Scientist: The target is a MoaD/ThiS family protein from Micrococcales: MAMLIRYFAAASAATGIEEETLELERELTLGQLESLLGERHPGDAGSANRSTAGSGGPSGRIGGRRALSDVLTRCSFLRNGAATTDRSTVLAPTDSIDVLPPFAGG

The starting antibody Fv, numbered sequentially along each chain, is: VH: QVQLVQSGAEVKKPGASVKVSCKASGYKQKFSFENWVRQAPGQGLEWMGEILPSDDDTYYDEKFQGRVTMTRDTSISTAYMELSRLRSDDTAVYYCARNVFTDGVTLIYWGQGTTVTVSS VL: DIQMTQSPSFLSASVGDRVTITCRASQSGSYYLAWYQQKPEKAPKRLIYKTKKLDSGVPSRFSGSGSGTEFTLTISSLQPEDFATYYCQQHLNFILTFGQGTKLEIK

Co-folded model of the target and the binder:
């Protein structure tokens, strides 16, 4: 089995996918996983003007996707369904991780 | 073509320190586990320690705790291993190895080895 | 720390033979068990990871098996290029450990 990553809301928009699996050979901490996911999903490079572009949605639009690393700074995580906040938490290569951006008004 | 190139051979006296470098070329990913492994003449492989991705935490084998320091500079794709208070049984070939996760797979790269000779 | 013991330490065999090398770990960790091949004056090369998965470009005559604390590397039909030293390696809790090695020599 492999690690399952599920992306929700803004995280799914940033990656362009709802889920992926990672074939990891090693344990990772939550912090290390965040770094790996950010490298895998850098968004549309070279769009330095994203703040001035201000409009448009994530799907198919010119202006591109936001870097996942930016979205992750505000995300919470579930590890096998349980809330996980400590970046030093050791994850098994077979864990399921949900990436949950915050919601306004809940 | 990915290569890890290590610094050249070193001859040291007991009590000195040595710092070996390991520079990568031919790949652009930064997420890697950077390991150091040594091999004394005619002996087996001996893991020394590693640098973990992202936060640069290090884990060292108990045998080297207190004498080894591993660091890296990702801006130049280079890892370093420094071993202090050298003694004659530290004479070995020192290898760097990197586990790089990219495109859904892990690739392992090894340096060519650096011979360190410790003699009085 | 994890201790890894290989047997035999030396193995003499002929081309075409089936050979088996055994590795015993002091702690269970079959997900993290790997096998390496090393030829003289060369860096090691990984053959197998996760106990039984072949690394890229490794010939199918190599296979790995085992669970718990006992693991084997098998070469189904020995080729001239297979004469080398073989190491098992376990990774657990961010610590790596190599076995002492098995030198495979031509008979």

Colleague: Every structure and outcome here comes from comparing computed models, not from measurement.

Scientist: The first trial pairs VH F31I and F33Q. Phe31 rests against target Leu28, Gln32, Ser35 and Leu36, and Phe33 against target Arg26 and Leu28. Is this variant predicted to enhance binding?

Colleague: No, predicted binding drops sharply, so the starting design remains our baseline. No reliable pose emerges. Removing both rings may leave target Leu28 poorly covered.

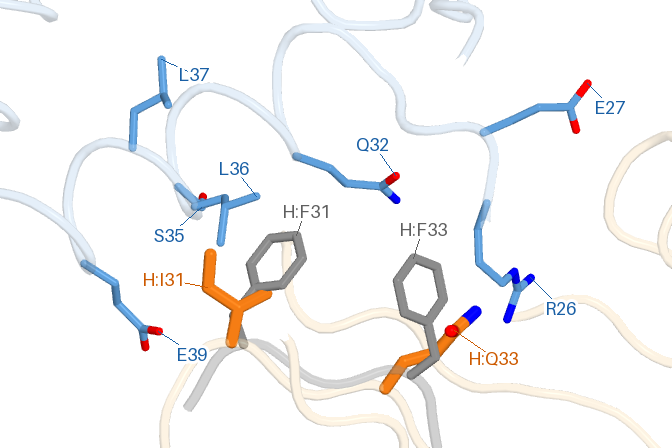
VH F31I and F33Q overlaid on the baseline pose near target Arg26, Gln32 and Leu36, with old side chains gray, new ones orange and target residues blue. Only one of the repeated predictions is pictured each time, with dashes for its possible hydrogen bonds; a bond that most other predictions lack is treated as absent in the text.

Scientist: Next, VH F33Q joins VH F101W and VL Y32H and Y49R. Phe101 touches target Leu22, Leu24 and Leu36; Tyr32 touches target Glu27 and Pro93; Tyr49 touches target Glu25. How would you characterise the effect?

Colleague: Unfavourable: modelled binding suffers greatly. The antibody cannot be placed with confidence, and with so many aromatic contacts altered together, no single edit can be blamed.

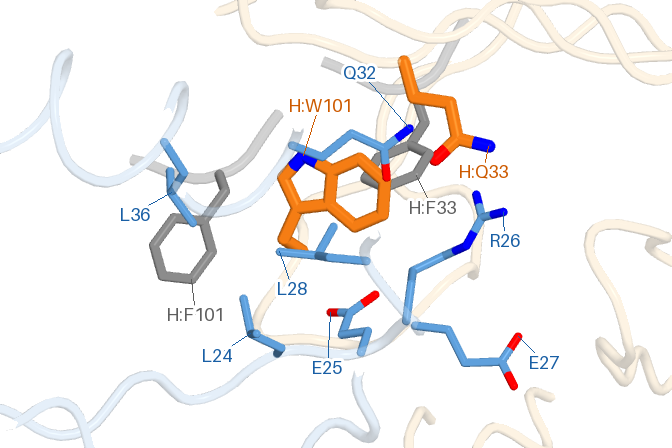
VH F101W and F33Q overlaid on the baseline pose near target Leu24, Arg26 and Leu36.

Scientist: Take VH F31Q and T106G with VL H91V and N93K. Thr106 lies against target Glu25, His91 contacts and hydrogen-bonds to target Arg26, and Asn93's backbone bonds to target Glu27. Does this hurt or help?

Colleague: It hurts predicted binding badly, and the pose is uncertain. The edits may loosen the hold on the target loop from Glu25 to Glu27.

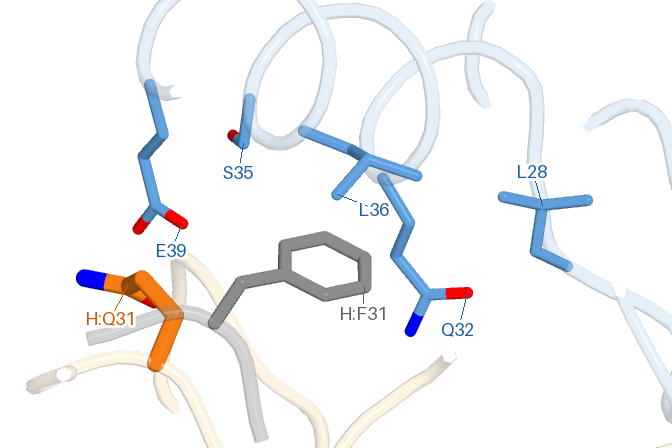
VH F31Q with target Leu28, Gln32, Ser35 and Leu36.

Scientist: How does binding shift, if at all, with VH F33D and VL K50F? That lysine forms a salt bridge with target Glu23, bonds to the target's Leu24 backbone and touches its Glu25.

Colleague: It shifts far downward in the prediction, with no dependable pose. Phenylalanine cannot pair with an acid, and aspartate is a poor cover for target Leu28, so either edit could contribute.

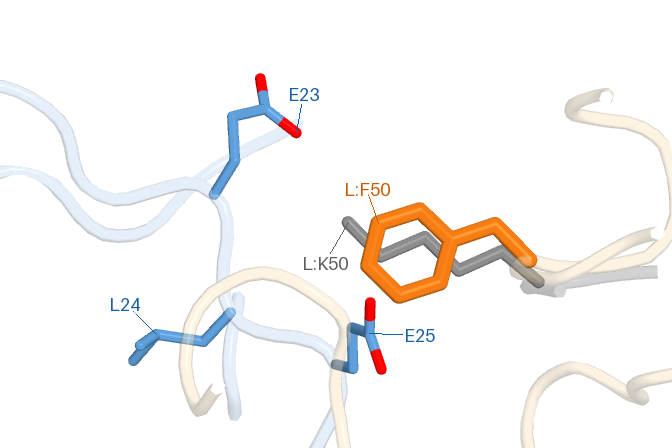
VL K50F overlaid on the baseline pose near target Glu23, Leu24 and Glu25.

Scientist: VH F33Y with VL H91V changes two residues that lie against target Arg26. Is this predicted to be the better binder?

Colleague: No, it is predicted much worse, and its placement is unclear. Tyrosine adds only a hydroxyl, while valine gives up histidine's ring and hydrogen bonding. Disturbing the arginine's surroundings is a plausible cause.

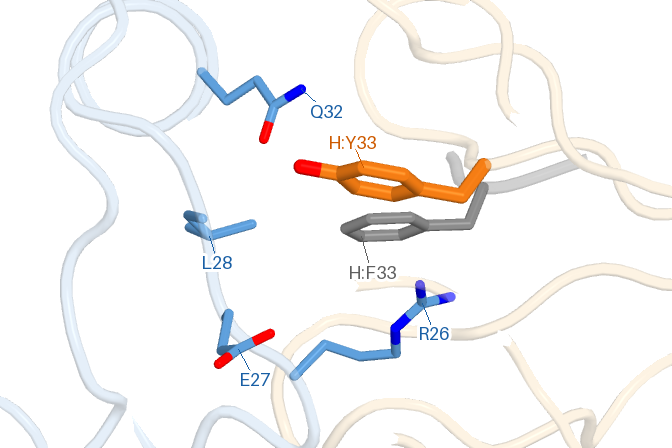
VH F33Y overlaid on the baseline pose near target Arg26 and Leu28.

Scientist: VH F101R replaces the ring among the target's leucines, and VH G104W replaces a glycine that grazes target Glu23 and Arg40. Together, are they an improvement or a regression?

Colleague: A regression in predicted binding, without a trustworthy pose. A charge may suit the leucines poorly, and tryptophan could crowd or stiffen CDR-H3.

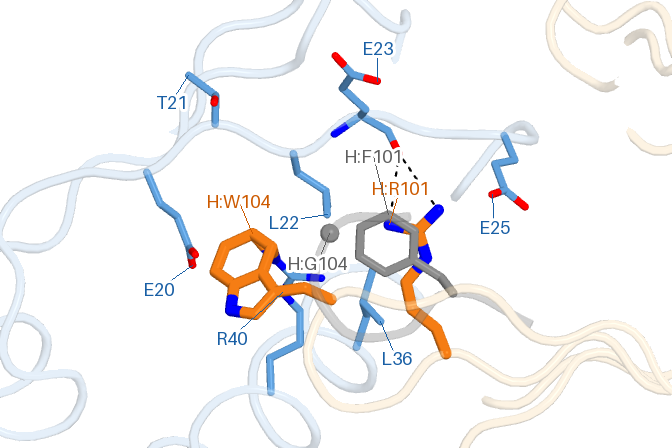
VH F101R and G104W with target Leu22, Glu23, Leu36 and Arg40.

Scientist: Now VH F101Y, at the same leucine patch, comes with VL Y49D, where the framework tyrosine meets target Glu25. Does that enhance binding?

Colleague: No, it reduces expected binding. The new contacts are unresolved, but aspartate could repel target Glu25, and the added hydroxyl may be awkward among leucines.

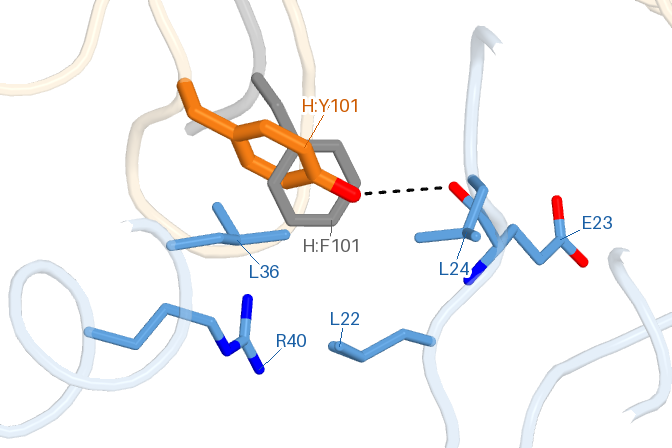
VH F101Y with target Leu22, Leu24 and Leu36.

Scientist: Consider VH K30L and T106R with VL K50Y and F94H. Lys30 skims target Glu39, Thr106 and Lys50 both meet target Glu25, and Phe94 covers target Glu27, Thr29 and Val90. What is the effect?

Colleague: Unfavourable: computed binding suffers. VH Leu30 still only skims target Glu39, while VH Arg106 bonds to the target's Glu23 backbone and touches its Glu23 and Glu25. VL Tyr50 turns to target Met1, and VL His94 makes just a backbone bond to target Glu27. Despite small gains elsewhere, losing the VL Lys50 salt bridge and VL Phe94 packing probably costs more.

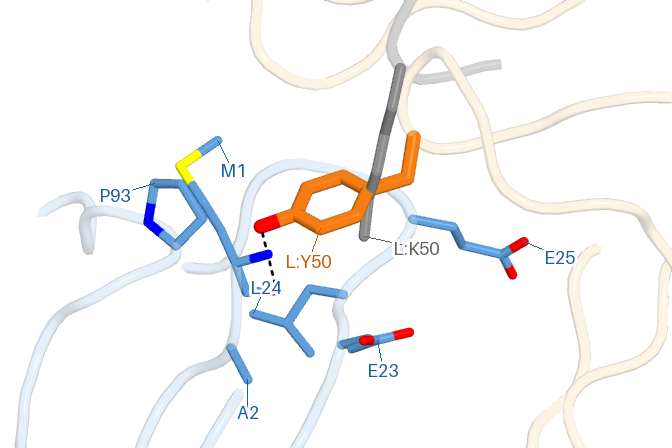
VL K50Y with target Met1, Glu23, Leu24 and Glu25.

Scientist: This trial combines VH F31Q and S54G with VL H91V and F94R. Ser54 brushes target Gly31, Gln32 and Ser35, while both VL residues sit on the target loop. Does it hurt or help?

Colleague: It hurts considerably in the model, and no convincing pose appears. Losing histidine's bond to target Arg26 may matter, as every variant with VL H91V so far fares poorly.

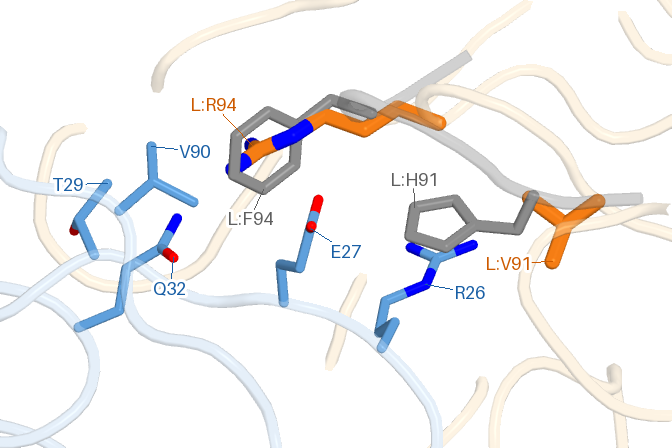
VL F94R and H91V with target Arg26, Glu27, Thr29 and Val90.

Scientist: Next are VH N35Q and P53L with VL K50I and H91D. Asn35 lightly contacts target Arg26, Pro53 meets target Gln32, and the VL pair holds target Glu23 and Arg26. How does binding shift?

Colleague: Steeply downward, by prediction, with the pose left uncertain. Aspartate could in principle pair with target Arg26, but nothing suggests it makes up for the polar contacts removed.

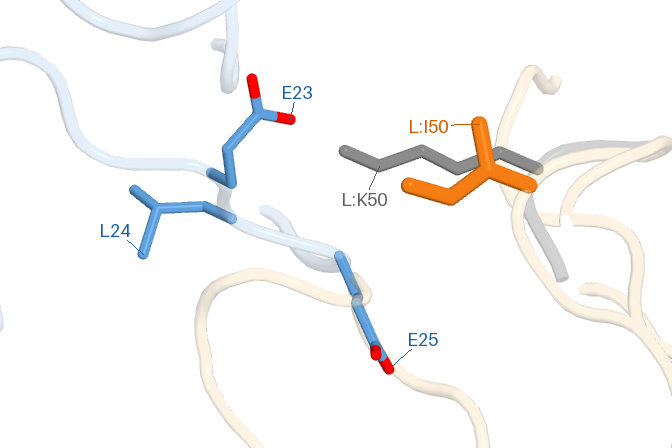
VL K50I overlaid on the baseline pose near target Glu23, Leu24 and Glu25.

Scientist: What about VH T106L with VL K53D? Thr106 touches target Glu25, and Lys53 forms a salt bridge with target Glu23. Is this predicted to bind better?

Colleague: No, it is predicted comparable, so the baseline stays. VH Leu106 leans on target Arg26, while VL Asp53 puts a like charge near target Glu23. VH Phe33 gains target Gln32, VL His91 bonds to the target's Glu27 backbone, and VH Phe101 loses target Leu24. The gains may offset the losses, or this salt bridge may contribute little.

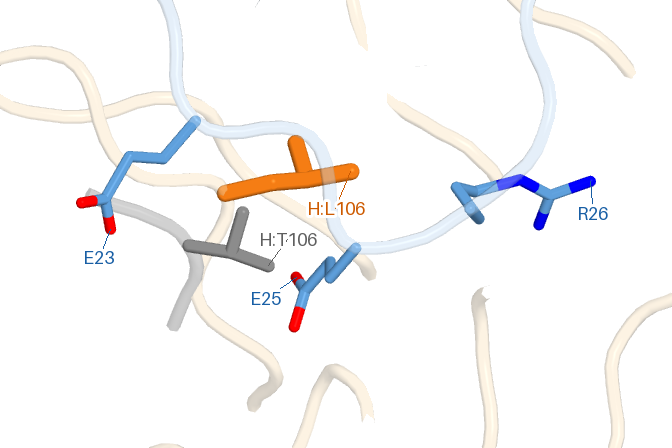
VH T106L with target Glu23, Glu25 and Arg26.

Scientist: VH F31K and VL H91N replace a ring on the target helix and the histidine on target Arg26. Is that an improvement or a regression?

Colleague: A large predicted regression, with no reliable contacts to inspect. Asparagine is polar but may lack histidine's reach and flat ring, though the lysine could also be responsible.

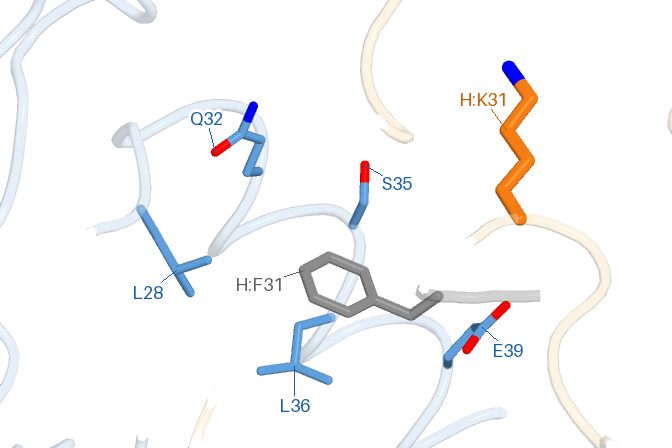
VH F31K overlaid on the baseline pose near target Gln32, Ser35, Leu36 and Glu39.

Scientist: Now VH F31H accompanies VL Y31D, H91I and F94M. VL Tyr31 bonds to the target's Leu24 backbone and rests on its Pro93. Does this set enhance binding?

Colleague: No, it greatly reduces modelled binding, and the pose is doubtful. Isoleucine cannot reproduce histidine's hydrogen bond, and aspartate may be unwelcome beside an acidic target loop.

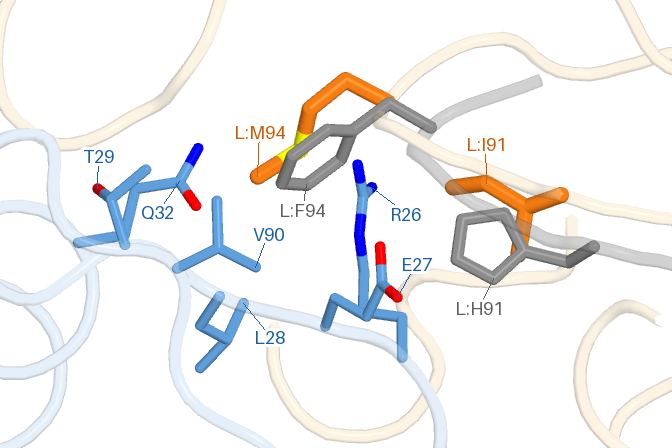
VL F94M and H91I with target Arg26, Glu27, Thr29 and Val90.

Scientist: How would you characterise VH D55H and G104Y with VL K50E and L92K? Asp55 has no consistent contact, Gly104 and Leu92 only graze the target, the latter at Glu27, and Lys50 pairs with target Glu23.

Colleague: Very unfavourable for predicted binding. No pose is convincing, but reversing the charge at VL position 50 would be expected to repel target Glu23 and Glu25.

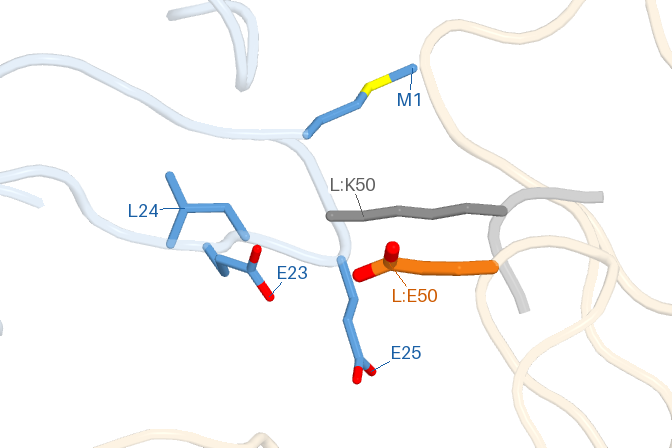
VL K50E with target Glu23, Leu24 and Glu25.

Scientist: VH E50Q comes with VH G104W. Glu50 forms a salt bridge with target Arg26, while Gly104 makes only glancing contact. Does the pair hurt or help?

Colleague: It hurts computed binding severely, leaving no clear pose. Neutralising the arginine's partner is a plausible cause, although bulk at VH position 104 also features in other poor variants.

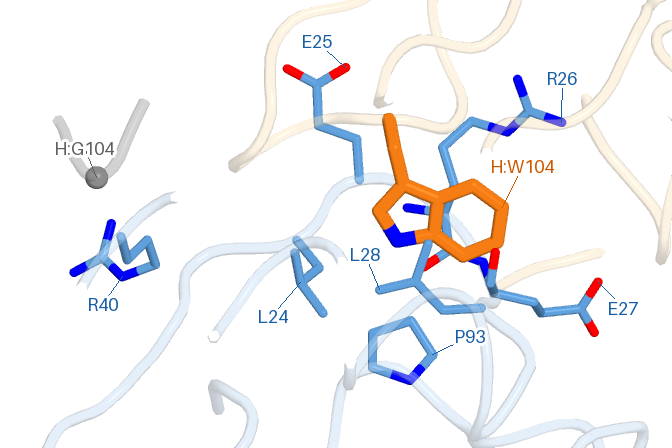
VH G104W overlaid on the baseline pose, with target Leu24, Arg26 and Arg40.

Scientist: Take VH V105Q with VL Y31V. Val105 makes no lasting contact, and Tyr31 holds the target's Leu24 backbone and Pro93. How does binding shift, if at all?

Colleague: It shifts upward in the prediction, and both edits enter the baseline. VL Val31 keeps target Pro93 but loses the hydrogen bond, and VH Gln105 has no steady contact. VH Leu52 now reaches target Arg26, VH Asn99 reaches target Glu25, and VL Tyr32 gains target Leu24 as VH Phe101 loses it. The edited residues' own contacts don't explain the gain; their neighbours may settle better around the loop.

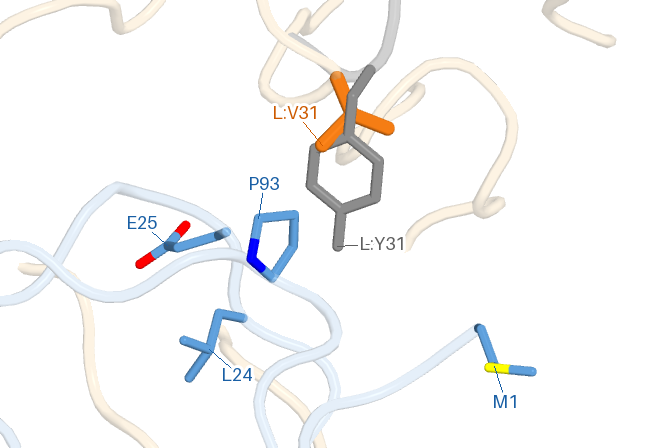
VL Y31V with target Leu24 and Pro93.

Scientist: On that baseline come VH F31Q, L52F and T102I with VL F94R. Here Phe31 touches target Ser35, Leu36 and Glu39, bonding to the last through its backbone. Leu52 meets target Arg26 and Gln32, and Thr102 has no regular partner. Phe94 covers target Glu27, Leu28, Thr29 and Val90, with a backbone bond to that glutamate. Is this predicted to be the better binder?

Colleague: Yes, predicted better, and all four edits carry forward. The pose shifts. VH Gln31 keeps the helix packing without the backbone bond, VH Phe52 lies on target Gln32 and Ser35, and VH Ile102 has no steady contact. VL Arg94 retains the backbone bond and touches target Thr29 and Val90.

Elsewhere, VH Phe33 gains target Gln32 and Leu36, and the VH Thr106 backbone bonds to target Glu25, while VH Asn99 and VL Val31 lose their contacts. Broader aromatic coverage of the helix may explain the gain, but no edit is isolated. VH F31Q and VL F94R also appear in earlier poor variants, so those results cannot condemn them individually.

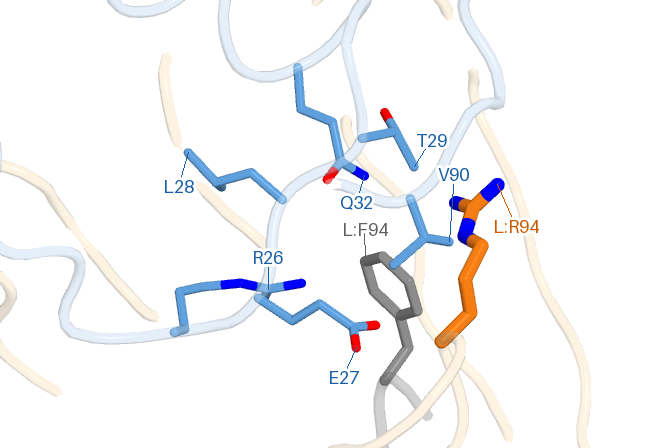
VL F94R with target Glu27, Thr29 and Val90.

Scientist: Next are VH D55N and F101P. Asp55 has no stable contact, and Phe101 now rests on target Leu36. Is this an improvement or a regression over the baseline?

Colleague: Neither; predicted binding is on par, and the edits are not kept. VH Asn55 touches target Ser35. VH Pro101 meets target Arg26 and Leu36 and bonds backbone to backbone with target Glu25. VH Ile102 reaches target Leu22 and Leu24, and VH Ser54 bonds to target Glu39. However, VH Phe33 loses target Leu36 and VH Thr106 loses its bonds to target Glu25, so the changes may cancel.

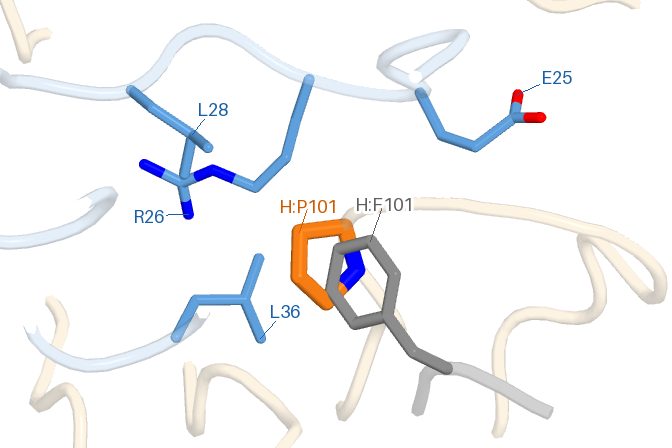
VH F101P near target Glu25, Arg26 and Leu36, with the baseline overlaid on the new pose.

Scientist: Which design is best overall?

Colleague: The one carrying VH F31Q, L52F, T102I and V105Q with VL Y31V and F94R. It is predicted to bind far better than the start, with moderate confidence in its interface: VH: QVQLVQSGAEVKKPGASVKVSCKASGYKQKQSFENWVRQAPGQGLEWMGEIFPSDDDTYYDEKFQGRVTMTRDTSISTAYMELSRLRSDDTAVYYCARNVFIDGQTLIYWGQGTTVTVSS VL: DIQMTQSPSFLSASVGDRVTITCRASQSGSVYLAWYQQKPEKAPKRLIYKTKKLDSGVPSRFSGSGSGTEFTLTISSLQPEDFATYYCQQHLNRILTFGQGTKLEIK

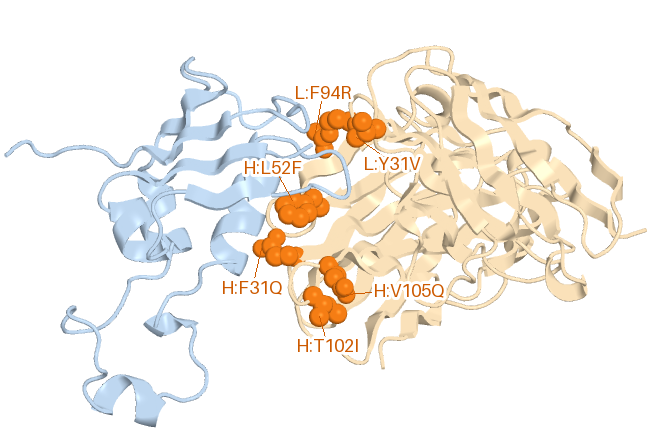
The final complex, with the target pale blue, the binder pale orange and side chains that differ from the start as orange spheres.

Scientist: So what does this target want from a binder?

Colleague: The predictions favour a polar grip on the target loop from Glu23 to Glu27, plus packing along the nearby helix. Keep acidic VH Glu50 against target Arg26, aromatic VH Phe33 spanning loop and helix, and VL His91 and Lys50 on the loop. Every variant altering one of these fares worse, though always alongside other edits. VL Tyr32 and Tyr49 add ring packing on the loop, while VH Thr106 and the backbones of VL Asn93 and Arg94 supply hydrogen bonds.

On the helix, the favoured design uses aromatic VH Phe52, uncharged VH Gln31, a hydrogen bond from VH Asp57 and nonpolar packing at VH position 101. VL positions 31, 53 and 94 can tolerate change in some combinations. The predictions argue against combinations that add bulk at VH Gly104, put a charge at VH position 101, or place acids at VL positions 49 and 50, facing the target's glutamates.